The site on RelE, the mRNA-cleaving toxin of the bacterial RelBE toxin-antitoxin system, poses a problem of mixed chemistry. Its largely helical surface sets leucine, isoleucine and valine side chains among several arginines and an aspartate, so a binder must cover nonpolar groups while accommodating charges that are costly to take out of water.

Target sequence: MFEIRILPAAQKSLIKLSRADRRLVLAIDSAIRALAENPRPAGCKQLAGSKEPPLYRIRVGNYRIIYEVHDDVVLVSVIHVGHRKDIYRVLK

Starting nanobody (VHH) sequence: QVQLQESGGGLVQAGGSLRLSCAVSGIPASSAINYWYRQAPGKQRELVAIIFLSGATSYADSAKGRFTISRDNTKNTVYLQMDNLKPEDTAVYYCNAWTFSGQYWGQGTQVTVSS

Computed backbone of the complex, before any changes:
């Protein structure tokens, strides 16, 4: 199973969501946890040009989870959790 | 059948420590977002700490730096370590689990901090 790390920006987003929409944060948190068993689930999309490490995006409603997969050390790093409108800042 | 049972409360002098336990049955503790709340007499129940499925944590301002929420999957138990206790921490402490199937509460454990 992959280790899951939540980087500081994504952690702040989860905390903010837990105060605003508990059902949404549960769905997002569950999707993040599931990456430990399968870092490339059905519906994931690798971001263009990302190979070292590959970056992926998964969807939960109007929210997007951006994460890195480090196959060599069996690690998923969650970089960003945010509304689809805000995804442009992460994807540059 | 999902059940939550708190334990570890009691009487402690100010400056002391307690560790609360929330034994979870019927589901893996790791399958829920787990919360600790507290309620002092005559006051509304207030959030103390959260632990997410991912392991991320959050704390109320009154608990930051003194309290630590954790989860032990082997014992299927959620903990609240409370250090440097103050009289204003006196309350009934409740654990809570939020799952896709619903929200579940324990019956609470009394914590009394004497000066």
């Amino acid at each position: 199973m992959f280790e899951i790390r939540i980087l500081p920006a994504a952690q702040k987003s989860l905390i903010k969501l837990s105060r605003a929409d508990r059902r949404l944060v549960l769905a997002i948190d569950s999707a993040i946890r599931a990456l430990a068993e399968n870092p490339r689930p059905a519906g994931c999309k690798q971001l263009a040009g990302s190979k070292e490490p590959p970056l992926y995006r998964i969807r939960v409603g109007n929210y997007r989870i951006i994460y890195e997969v480090h196959d060599d050390v069996v690690l998923v790093s969650v970089i960003h959790v945010g509304h689809r409108k805000d995804i442009y800042r992460v994807l540059k | 059948q999902v059940q939550l049972q708190e334990s570890g409360g009691g009487l402690v002098q100010a400056g002391g420590s307690l560790r609360l336990s929330c034994a979870v049955s019927g589901i893996p503790a790791s399958s829920a977002i787990n919360y600790w709340y507290r309620q002092a007499p005559g006051k509304q129940r207030e959030l103390v700490a959260i632990i997410f499925l991912s392991g991320a944590t959050s704390y109320a301002d009154s608990a930051k730096g003194r309290f630590t929420i954790s989860r032990d999957n082997t014992k299927n138990t959620v903990y609240l370590q409370m250090d440097n206790l103050k009289p204003e921490d006196t309350a009934v402490y409740y654990c809570n689990a939020w799952t896709f199937s619903g929200q579940y509460w324990g019956q609470g454990t009394q914590v009394t901090v004497s000066s």

Residues are numbered sequentially along each chain, not by an antibody scheme. At the start, the binder's CDR1 meets target V25 and L26, CDR2 meets L14, I15, D29 and S30, and CDR3 meets R22, L26 and A27. All structures and outcomes are computed rather than measured, with each shift in binding reflecting how a structure prediction model rates that variant's interface. Each trial modifies the best design so far and is compared with it.

## Trial 1: S58→D

Binder S58, in CDR2, rests against target I15. With aspartate here, predicted affinity rises, and the change is kept. D58 touches the same isoleucine, so the gain may instead come from placing a negative charge near target R19.

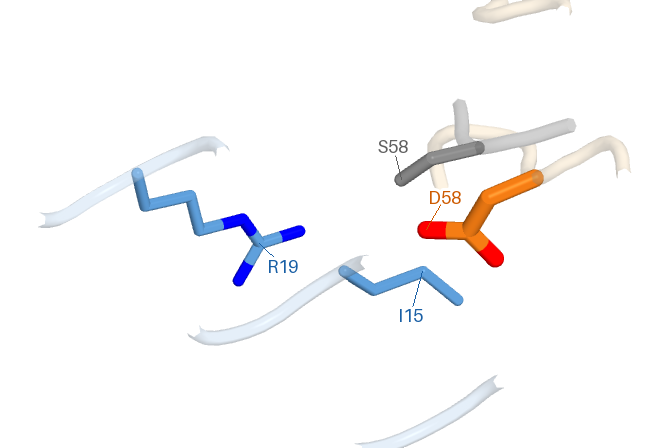
S58→D beside target I15 and R19, with the old side chain in gray, the new one in orange and target residues in blue. These views use one predicted model apiece and draw its polar contacts as dashes; a bond that most other predictions lack is treated as absent in the text.

## Trial 2: W98→E

In CDR3, W98 lies against target R22 and L26 and hydrogen-bonds to the R22 backbone. The glutamate variant ranks worse and is dropped. The model cannot place it reliably, so its contacts are unknown. Plausibly, nothing in this version of the binder makes up for losing the indole's interactions.

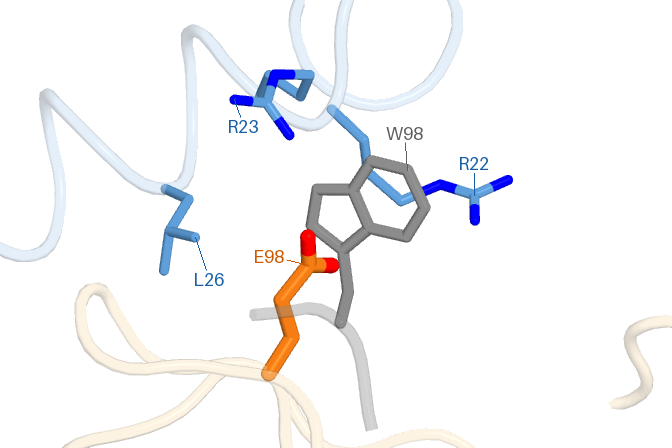
W98→E with target R22, R23 and L26.

## Trial 3: T57→S

T57 of CDR2 shares a backbone hydrogen bond with target Q11. Serine is computed to be unfavorable, and threonine stays. No dependable pose emerges. Serine could make the same backbone bond, which suggests that threonine's branched side chain helps hold the local conformation.

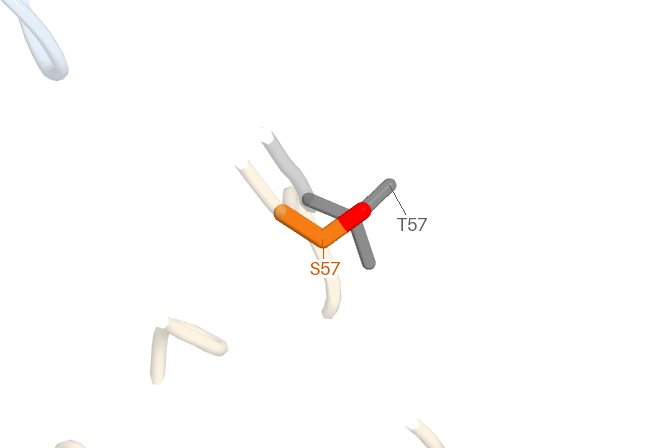
T57→S, with no target residue close enough to be drawn.

## Trial 4: F100→P

The ring of F100, in CDR3, covers target L26 and A27. Predicted affinity falls with proline, so F100 is retained. The variant's position on the target is uncertain, but proline removes the aromatic surface and restricts the backbone, and either could account for the loss.

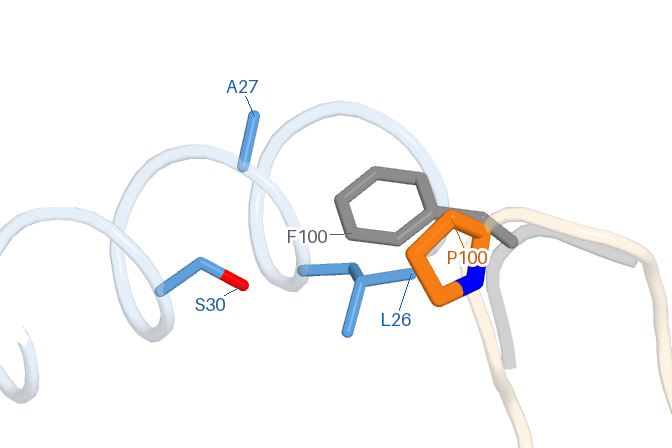
F100→P with target L26, A27 and S30.

## Trial 5: L53→I

CDR2 residue L53 contacts target L26, D29 and S30, with a backbone hydrogen bond to D29. The isoleucine variant ranks far better and becomes the best design so far. I53 preserves that bond and the packing against D29 and S30, while exchanging L26 for target R33. The two side chains are isomers, so shape is the likely cause: branching nearer the backbone may suit this stretch of helix and steady the loop.

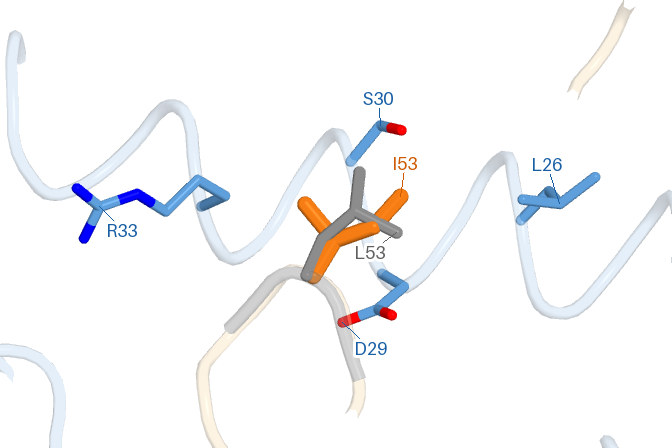
L53→I with target L26, D29, S30 and R33.

## Trial 6: F52→L

F52, also in CDR2, spans target L14, I15, S18, V25 and D29. Predicted affinity falls sharply with leucine, and the change is discarded. L52 still reaches L14, I15 and D29 but not S18 or V25, and binder Q103 loses its hydrogen bond to target R22. The broad, flat ring appears to fill a space that leucine cannot.

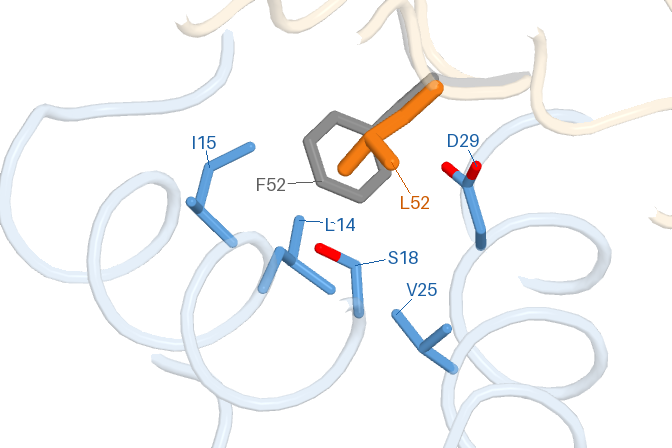
F52→L with target L14, I15, S18, V25 and D29.

## Trial 7: Y35→T

Y35 of CDR1 only grazes target R22. Threonine leaves the ranking about the same, and the design keeps tyrosine. T35 has no persistent target contact, and a salt bridge that binder D58 by now makes with target R19 disappears. The tyrosine seems to contribute little at this stage.

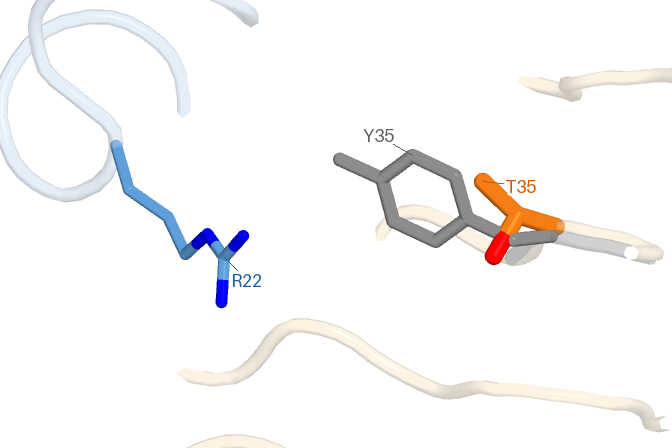
Y35→T with target R22.

## Trial 8: F52→I/I53→L/F100→I

In CDR2, F52 touches target L14, I15, S18, V25 and D29, and I53 touches D29, S30 and R33; in CDR3, F100 covers target L26 and A27. The combination is computed to be strongly unfavorable and is set aside.

The binder shifts, leaving I52 on target L14 and I15, L53 on L26 and D29, and I100 just brushing L26. Binder S54 loses its hydrogen bonds to target D29 and its contact with I32. Binder I33 now meets target R22, and Y35 hydrogen-bonds to R22 and the S18 backbone, evidently without compensating. Removing two rings may unseat the binder, but no single change can be blamed.

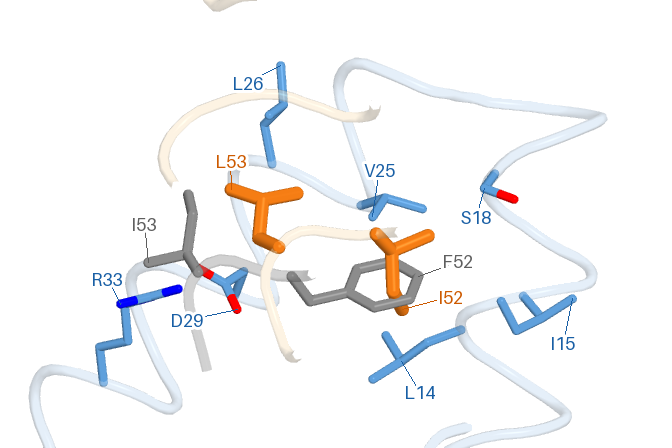
F52→I/I53→L with target L14, I15, S18, V25, L26, D29 and R33.

## Trial 9: F52→V

Valine replaces the CDR2 ring that lies among target L14, I15, S18, V25 and D29. This variant ranks far worse, and F52 remains. The model finds no trustworthy pose; valine is smaller than leucine and presumably too short to span these residues.

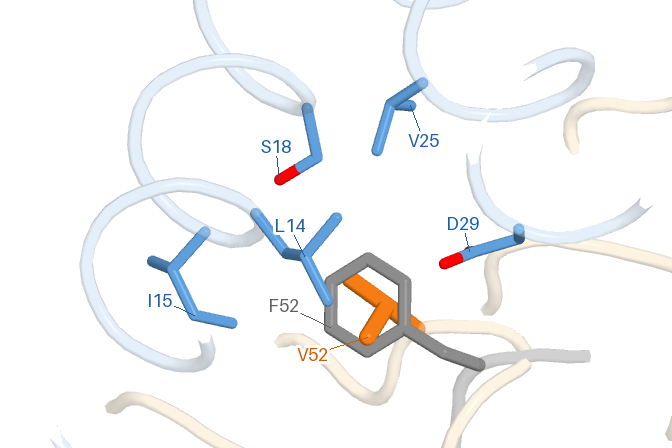
F52→V with target L14, I15, S18, V25 and D29.

## Trial 10: I33→V/T99→S/F100→M

All three binder residues meet target L26: I33 of CDR1 presses against it, while in CDR3 T99 skims it and F100 covers both it and A27. Predicted affinity falls steeply, and none of the changes is kept. V33 only brushes L26 and D29, S99 stays marginal, and M100 holds L26 but not A27. The bond from binder Q103 to target R22 is also lost. Thinner packing around L26 is a plausible cause, though the three effects cannot be separated.

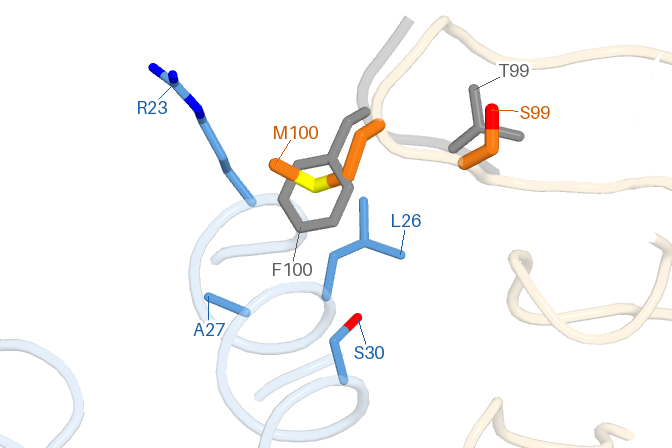
T99→S/F100→M with target R23, L26, A27 and S30.

## Trial 11: A56→L

A56, in CDR2, touches I6 on a target strand. Leucine is computed to be favorable and is carried forward. L56 lies against target Q11 and L14 instead, probably extending the nonpolar coverage next to binder F52. Elsewhere, binder Y35 settles against target R22, while the hydrogen bonds from binder T57 to Q11 and from Q103 to R22 are lost, so neither appears essential.

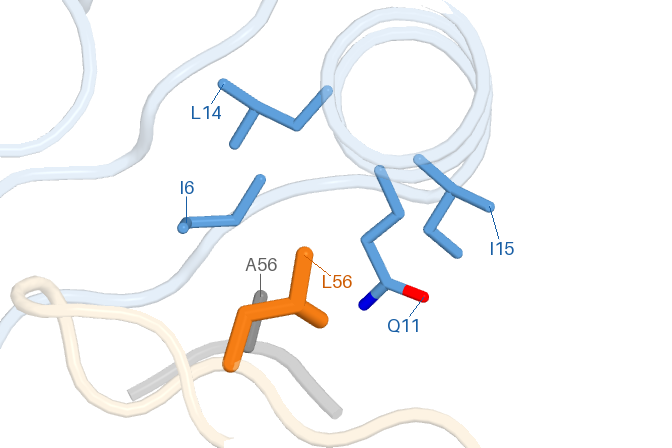
A56→L with target I6, Q11, L14 and I15.

## Trial 12: F52→L

With L56 now beside it in CDR2, F52 contacts target L14, I15, S18 and D29. Leucine ranks far worse in this setting too and is rejected. L52 retains only D29, and binder S54 loses target I32. New contacts form (binder L56 with I15, F100 with S30, and a Y59 backbone hydrogen bond with R19), but they apparently cannot replace the ring.

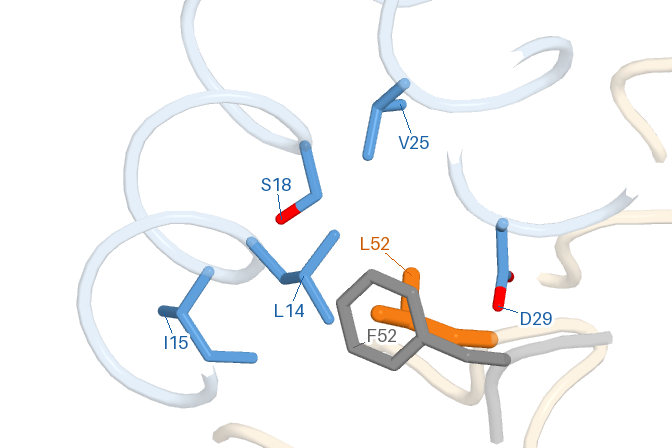
F52→L with target L14, I15, S18, V25 and D29.

## Trial 13: P28→I

P28 sits in CDR1 and has no consistent contact with the target. Predicted affinity rises with isoleucine, which joins the design. I28 makes no lasting contact either, although binder F100 gains one with target S30. Contacts at the changed position do not explain the result; an indirect effect on loop conformation is possible.

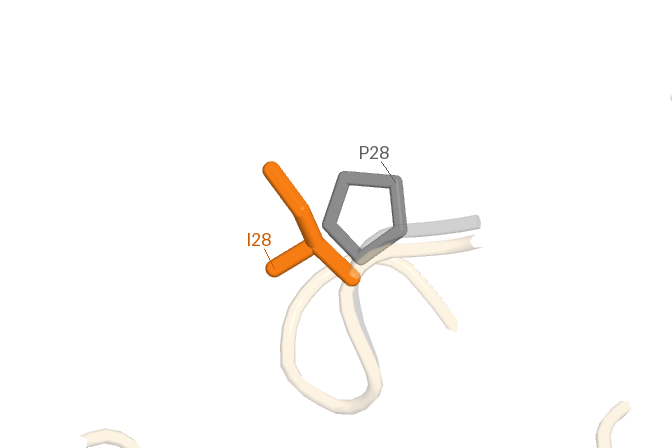
P28→I, with no target residue near enough to be shown.

## Trial 14: I33→H

I33 of CDR1 sits against target V25 and L26. Histidine is computed to be highly unfavorable, so isoleucine stays. H33 keeps both contacts and also touches and hydrogen-bonds to target D29. However, binder I53 loses its packing against D29, and W98 its bond to the target R22 backbone. A polar ring may suit this nonpolar patch poorly and disturb its neighbors.

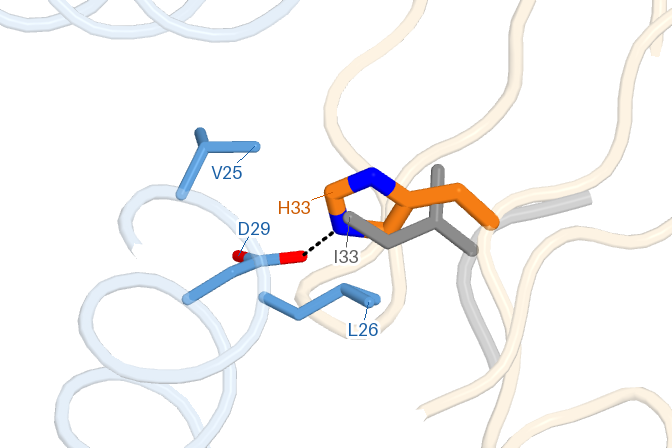
I33→H with target V25, L26 and D29.

## Trial 15: S54→L

In CDR2, S54 hydrogen-bonds to target D29 through both backbone and side chain, and touches I32. The leucine variant ranks worse and is not retained. L54 keeps the backbone bond and reaches target I4, I6, D29, I32 and R33, while binder N96 gains a hydrogen bond to target R22. The wider contact may fail to repay the lost hydroxyl bond, or leucine's shape may fit awkwardly.

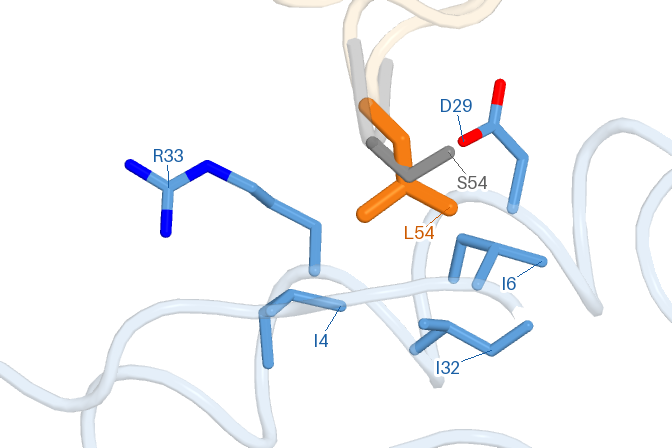
S54→L with target I4, I6, D29, I32 and R33.

## Trial 16: S54→T/W98→E/Q103→D

S54 of CDR2 bonds to target D29 and touches I32. In CDR3, W98 lies across target R22, R23 and L26 and bonds to the R22 backbone, while Q103 is again hydrogen-bonded to R22. Predicted affinity rises, and all three changes are adopted.

T54 keeps the backbone and hydroxyl bonds to D29 while contacting target I6, I32 and R33. E98 forms salt bridges with R22 and R23 and still touches L26, and D103 also pairs with R22. Binder I33 gains contact with target D29, and in the framework Y37 bonds to R22 and L47 meets R19. Charge complementarity with the arginines is a likely contributor, though no change is isolated. W98→E ranks worse alone in trial 2, so its effect may depend on these partners or on changes kept since.

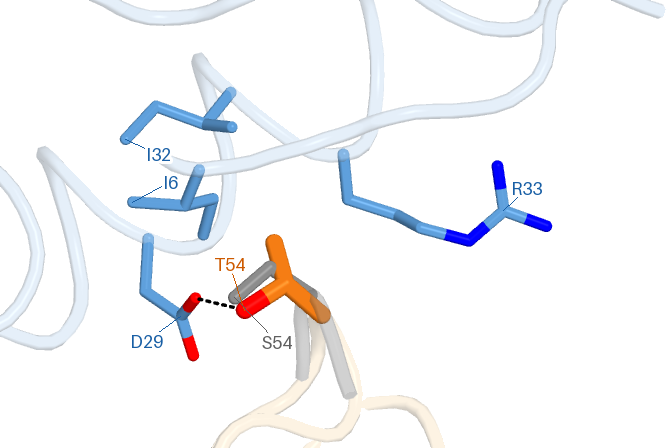
S54→T with target I6, D29, I32 and R33.

## Trial 17: T54→I/E98→F/T99→A

T54 of CDR2 bonds to target D29 and touches I6, I32 and R33. In CDR3, E98 pairs with target R22 and R23 and touches L26, and T99 has a backbone hydrogen bond with R23. Predicted affinity is essentially unchanged, so the best design so far stands.

I54 keeps the packing and backbone bond but lacks the hydroxyl, F98 lies against R22, R23 and L26, and A99 merely grazes L26. Binder Y35 replaces Y37 in bonding to R22, and L47 leaves target R19. Nonpolar packing may roughly offset the lost polar interactions.

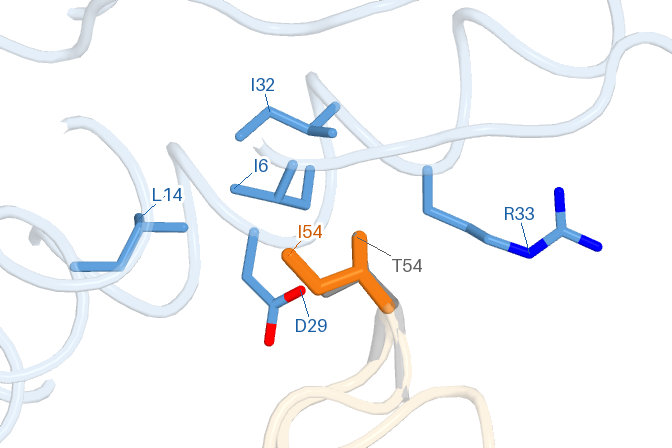
T54→I with target I6, L14, D29, I32 and R33.

## The resulting design

The overall best is the design from trial 16, which carries P28→I/L53→I/S54→T/A56→L/S58→D/W98→E/Q103→D. It ranks far better than the start, and its interface is predicted with confidence.

Final sequence: QVQLQESGGGLVQAGGSLRLSCAVSGIIASSAINYWYRQAPGKQRELVAIIFITGLTDYADSAKGRFTISRDNTKNTVYLQMDNLKPEDTAVYYCNAETFSGDYWGQGTQVTVSS

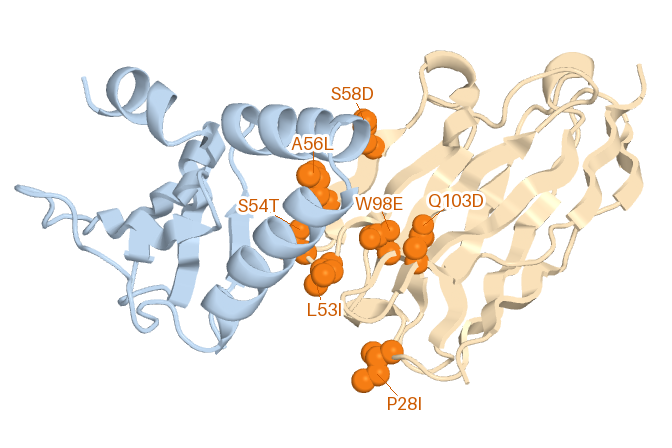
The whole final complex, with the target in pale blue, the binder in pale orange and side chains that differ from the start as orange spheres.

## What the predictions favor

The predictions favor a closely fitted CDR2. Phenylalanine at binder position 52 spans the surface from target L14 to D29, isoleucine ranks well above leucine at 53, and leucine at 56 covers target Q11 and L14. Backbone hydrogen bonds from positions 53 and 54 hold target D29, supported by a small hydroxyl side chain at 54. Around target L26, the favored binder residues are I33 and F100.

Near the target's arginines, acidic side chains are favored at binder position 58, facing R19, and in combination at 98 and 103, facing R22 and R23. An aromatic residue at 98 ranks comparably in another combination. Away from direct contact, isoleucine is preferred to proline at binder position 28.

The binder changes to avoid, by these predictions, are smaller aliphatic residues at 52, histidine at 33, leucine at 54, serine at 57, proline at 100, and trimming several side chains around target L26 at once. An added contact or hydrogen bond does not ensure higher predicted affinity when it comes at the expense of an existing close fit.